# Tuning a minibinder against the phosphodiesterase MJ0936

The target was MJ0936, a phosphodiesterase from Archaea. The site on it comprised a helix and the neighbouring strands and loops, which formed a hydrophobic patch bordered by charged residues.

Target sequence: MKIGIMSDTHDHLPNIRKAIEIFNDENVETVIHCGDFVSLFVIKEFENLNANIIATYGNNDGERCKLKEWLKDINEENIIDDFISVEIDDLKFFITHGHHQSVLEMAIKSGLYDVVIYGHTHERVFEEVDDVLVINPGECCGYLTGIPTIGILDTEKKEYREIVLE

Starting minibinder, 71 residues: MRNAKKYEGMSKEEILRRLYRMLREARAYKRRQEERGKRARDASDKNTVAILNEIAEAYIELLQEMIREVQ

The binder met this site mainly through its second helix, with further contacts from its first helix and N-terminal loop. Each step mutated the template, meaning the best design so far, and was compared with it. All structures and effects described here were computed rather than measured, and real binding may differ.

## Helix 2 and its neighbours

Step 1 made T48->I/Y59->F, and in the prediction this variant seemed to bind less strongly than the template. Binder T48 had rested on target F83, and binder Y59 on target M106 and K109. Both mutations removed a hydroxyl group, but the variant could not be placed reliably on the target, and neither could be blamed alone.

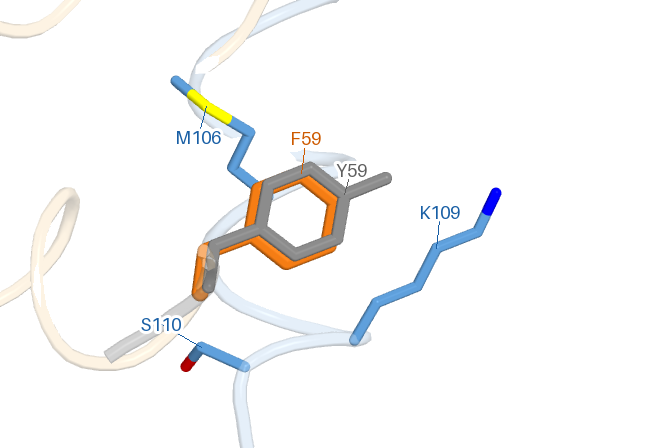
Y59->F laid onto the earlier pose near target M106, K109 and S110, with the old side chain gray, the new one orange and target residues blue. In every panel, a dashed line is a polar contact in that particular model; only those that persist from model to model count as bonds in the text.

In step 2, L52->I/E54->P was set against the template, and its computed binding was indistinguishable. Binder I52 kept the leucine's contacts with target F83 and V103, while P54 only grazed target L112, where the glutamate had packed. Binder N47 gained a hydrogen bond to target D81. Proline usually strains a helix, yet no net cost appeared. The template stayed.

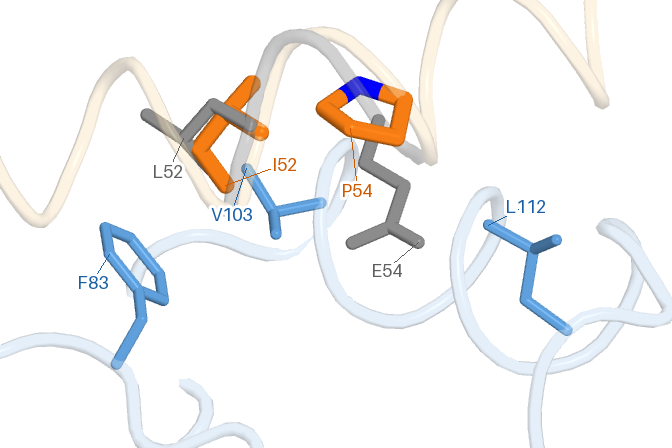
L52->I/E54->P with target F83, V103 and L112.

Step 3, E54->Q/A58->S, was expected to leave the strength of the complex about unchanged. The pose, however, was different. Binder position 54 lost its contact with target L112, and position 58 left target S110 and L112 to brush D81, D82 and F83. The tie therefore said little about either side chain in its original setting, and the variant was not kept.

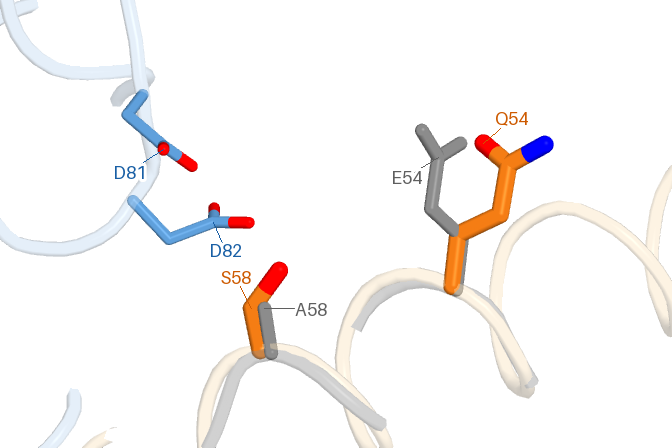
E54->Q/A58->S near target D81 and D82, with the old binder laid onto the new pose.

Step 4 tried R2->K/T48->K, which, according to the prediction, made the binder worse at holding the target. Binder R2 had lain against target D130, and T48 against target F83. No dependable pose emerged, so the contacts could not explain the loss.

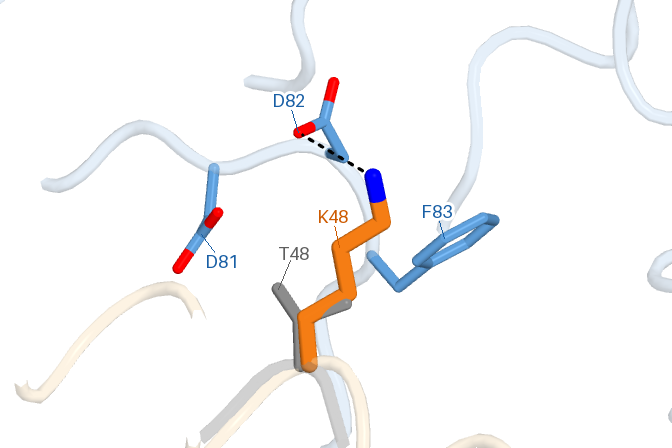
T48->K with target D81, D82 and F83.

## Helix 1 and the hydrophobic centre

The Y29->V/T48->Y variant of step 5 probably bound far worse, going by the prediction. Its placement was uncertain. Valine may have been too short to reach target V103 and M106 as binder Y29 had, or tyrosine too bulky beside target F83.

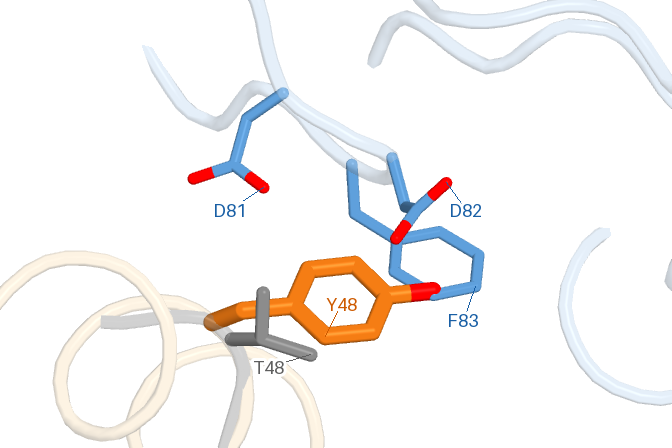
T48->Y laid onto the earlier pose, with target D81, D82 and F83.

Step 6 made Y29->F, and the modelled variant seemed to bind far more strongly than the template. Binder F29 lay on target V103 and M106 just as the tyrosine had. The only chemical difference was a hydroxyl, which suggested that this nonpolar spot suited a plain ring: burying a polar group without a partner costs energy. This variant became the template.

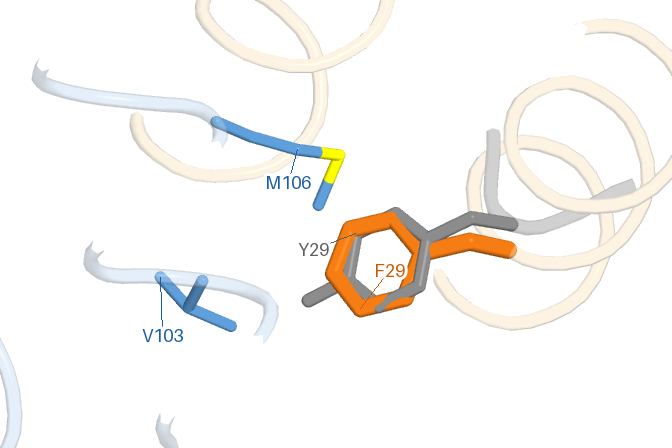
Y29->F with target V103 and M106.

In step 7, M1->H/L52->V was compared with the new template, and its predicted binding was inferior. Binder position 1 had no lasting target contact before or after. V52 still reached target F83 and V103, but binder L62 lost the contact it made with target K109 in the template. The shorter valine may have filled the space less well, although it was not tested alone.

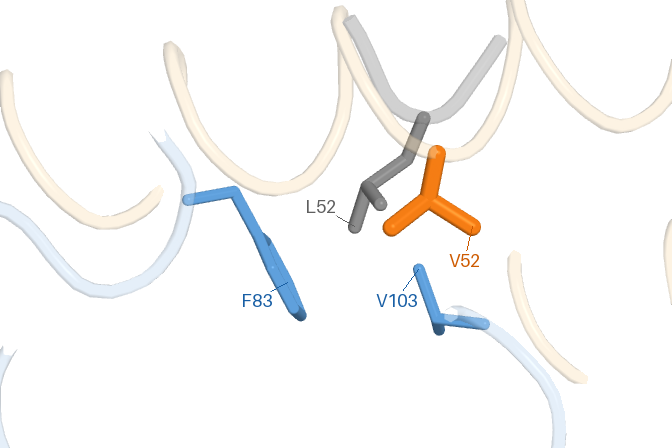
L52->V with target F83 and V103.

Step 8, F29->Y/E54->D, was expected to weaken the complex. The binder's ring stayed on target V103 and M106, while the shortened acid at position 54 scarcely reached target L112. Given step 6, the restored hydroxyl was a likely cause, and the aspartate's share remained unclear.

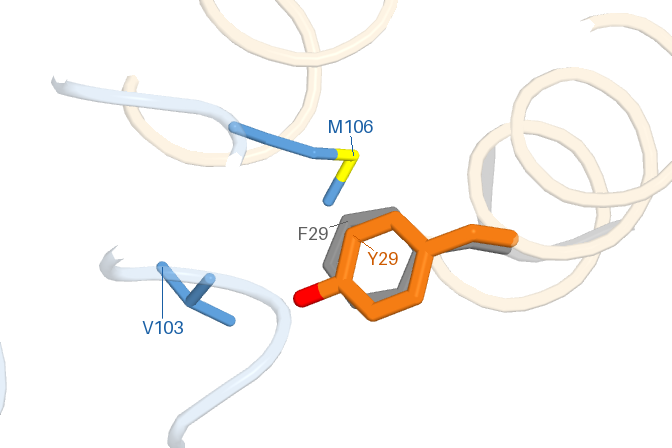
F29->Y with target V103 and M106.

Step 9 introduced L52->F/A58->F, which by the prediction made the binder far worse at holding the target. Binder L52 had sat against target F83 and V103, and A58 against target S110 and L112. The added rings may have crowded helix 2 off the surface, but there was no trustworthy pose to confirm this.

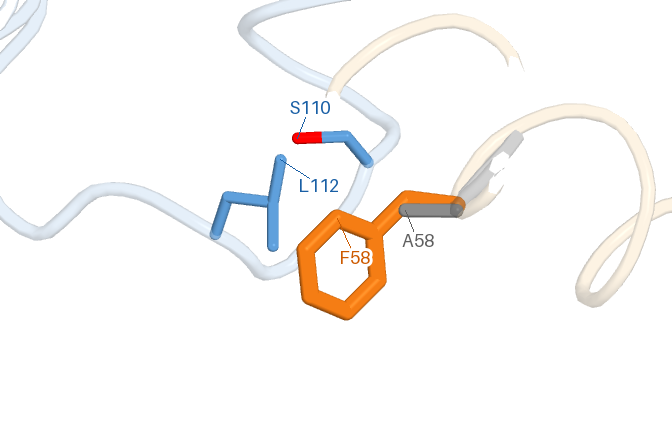
A58->F laid onto the earlier pose, with target S110 and L112.

## From the N-terminus to the helical face

The M1->R variant of step 10 probably bound about equally, as modelled. Neither methionine nor arginine at the binder's first position engaged the target steadily, which fitted the neutral result. The template kept M1.

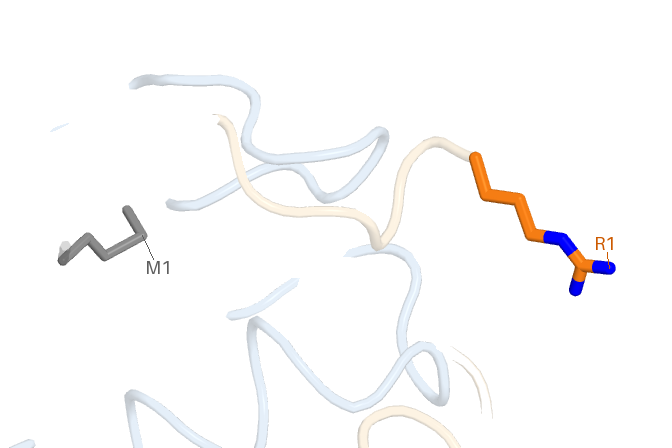
M1->R, with the old binder laid onto the new pose and no target residue close enough to draw.

Step 11 made F29->Y/A58->I, and the computed binding seemed far weaker than the template's. No reliable pose replaced the old contacts of binder F29 with target V103 and M106, and of A58 with target S110 and L112. The starting design had docked with Y29, so the branched isoleucine was the likelier reason for losing the pose. Together with step 9, this suggested little room at binder position 58.

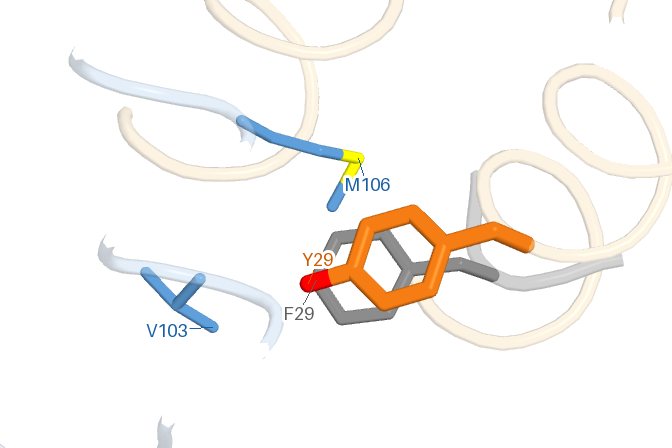
F29->Y beside target V103 and M106.

In step 12, L52->M was weighed against the template, and its predicted binding proved inferior. Methionine still touched target F83 and V103, but contacts shifted along the helix. Binder N47 gained a hydrogen bond to target D81 and Y59 reached target S110, while binder A58 and L62 lost target S110 and K109, respectively. Leucine's shape may have seated the helix better than the flexible methionine did.

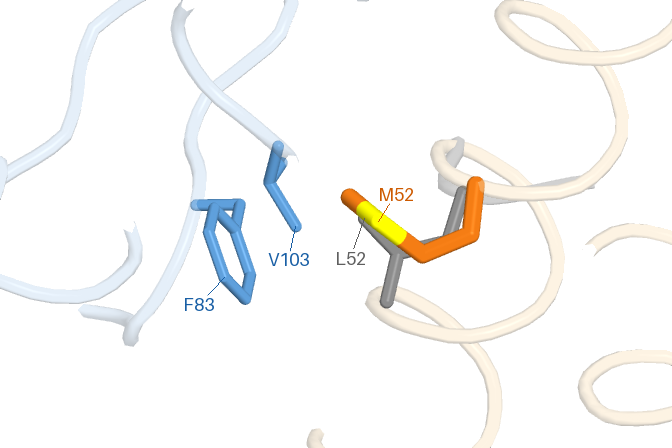
L52->M with target F83 and V103.

Step 13, S44->H, was expected to loosen the complex. Like the serine, binder H44 formed a hydrogen bond to target D81, but the distant binder L62 came away from target K109. The larger side chain perhaps nudged the helix, though the contacts offered no clear explanation.

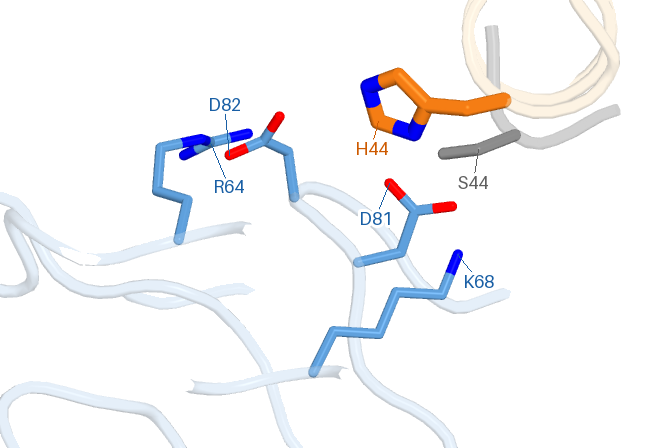
S44->H with target R64, K68, D81 and D82.

Step 14 brought A56->V/L62->V, which, according to the prediction, made the binder better at holding the target. Binder A56 had made no stable contact, whereas V56 reached target M106. Binder V62 only skimmed target K109 and S110, where leucine had leaned on K109. Extra hydrophobic packing around the target's methionine was a plausible reason, but the mutations were not separated. Both entered the template.

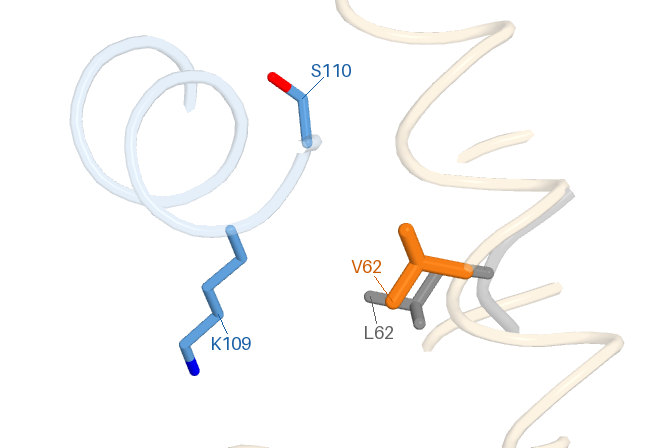
L62->V with target K109 and S110.

## The N-terminal loop and the charged rim

The K6->E/M66->N variant of step 15 probably bound better, the prediction indicated. Binder K6 had placed a positive charge near target K109, and E6 replaced that repulsion with a salt bridge. Binder N3 now lay against target K109 and made a backbone hydrogen bond to target D130, while binder Y59 took over from A58 at target S110. Position 66 had no steady target contact in either form, so the charge reversal was the likelier contributor, though it was not isolated. Both mutations were carried forward.

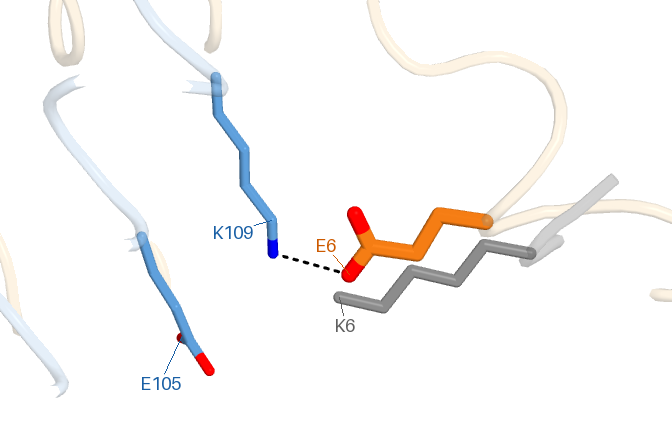
K6->E with target E105 and K109.

Step 16 made R2->M/N3->S, and this variant seemed, in the model, to bind less strongly than the template. Binder R2 had formed hydrogen bonds to the backbone of target K109 and D130, and N3 had engaged the same residues. Neither replacement held on to the target, and binder A58 displaced Y59 at target S110. Losing the loop's polar attachments probably explained the decline.

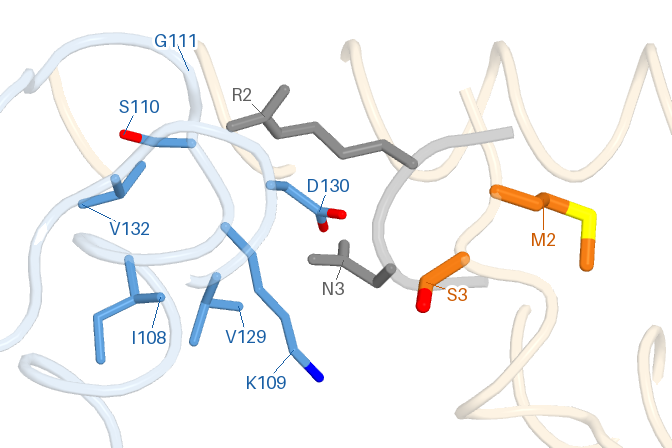
R2->M/N3->S near target K109, S110, G111 and D130.

In step 17, R2->S/T48->K was set against the template, and its computed binding was inferior. Binder S2 made none of the arginine's contacts, and N3 lost its packing on target K109 and its backbone bond to target D130. Binder K48 stayed on target F83 and formed a salt bridge with target D82, but it also approached the like-charged target R64. Binder I51 lost target F94, while A58 regained target S110. The new salt bridge apparently did not repay the losses.

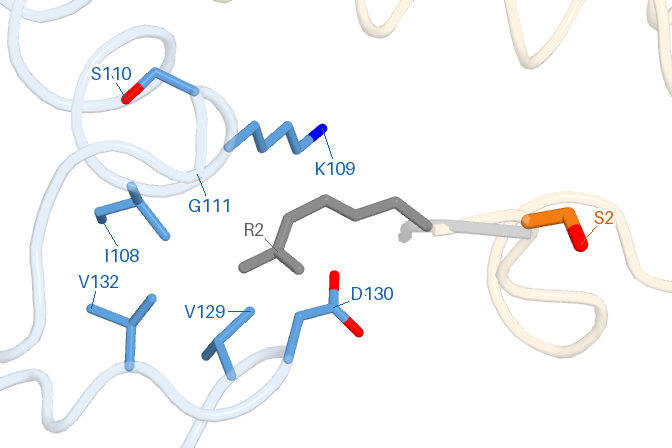
R2->S near target K109, S110, G111 and D130.

## The whole interface

The best design was the template from step 15. It carried K6->E/Y29->F/A56->V/L62->V/M66->N and was predicted to bind far better than the start, with a confidently modelled interface.

Final sequence: MRNAKEYEGMSKEEILRRLYRMLREARAFKRRQEERGKRARDASDKNTVAILNEIVEAYIEVLQENIREVQ

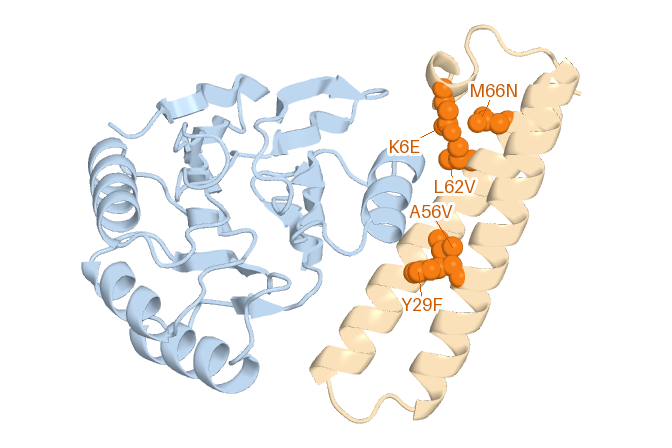
The final complex, with the target pale blue, the binder pale orange and side chains that differ from the start as orange spheres.

The predictions favored a hydrophobic centre with closely fitted side chains. The clearest preference was for phenylalanine over tyrosine at binder position 29, against target V103 and M106. At binder position 52, on target F83 and V103, leucine did better than methionine, and isoleucine was tolerated in a paired change. Binder I51 and I55, never varied, covered target F94 and its surroundings. Binder V56 and Y59 added packing on target M106, and the small A58 fitted against target L112.

At the rim, the predictions favored complementary polar groups: binder E6 opposite target K109, R2 and N3 bonded around target D130, and the small S44 at target D81. Binder E54 paired with target K92, although variants replacing it sometimes tied. The predictions argued against bulky residues at binder position 58, a positive charge facing target K109, and stripping the loop of its hydrogen bonds. They also favored keeping binder T48, since every variant that replaced it fared worse, though always alongside another mutation.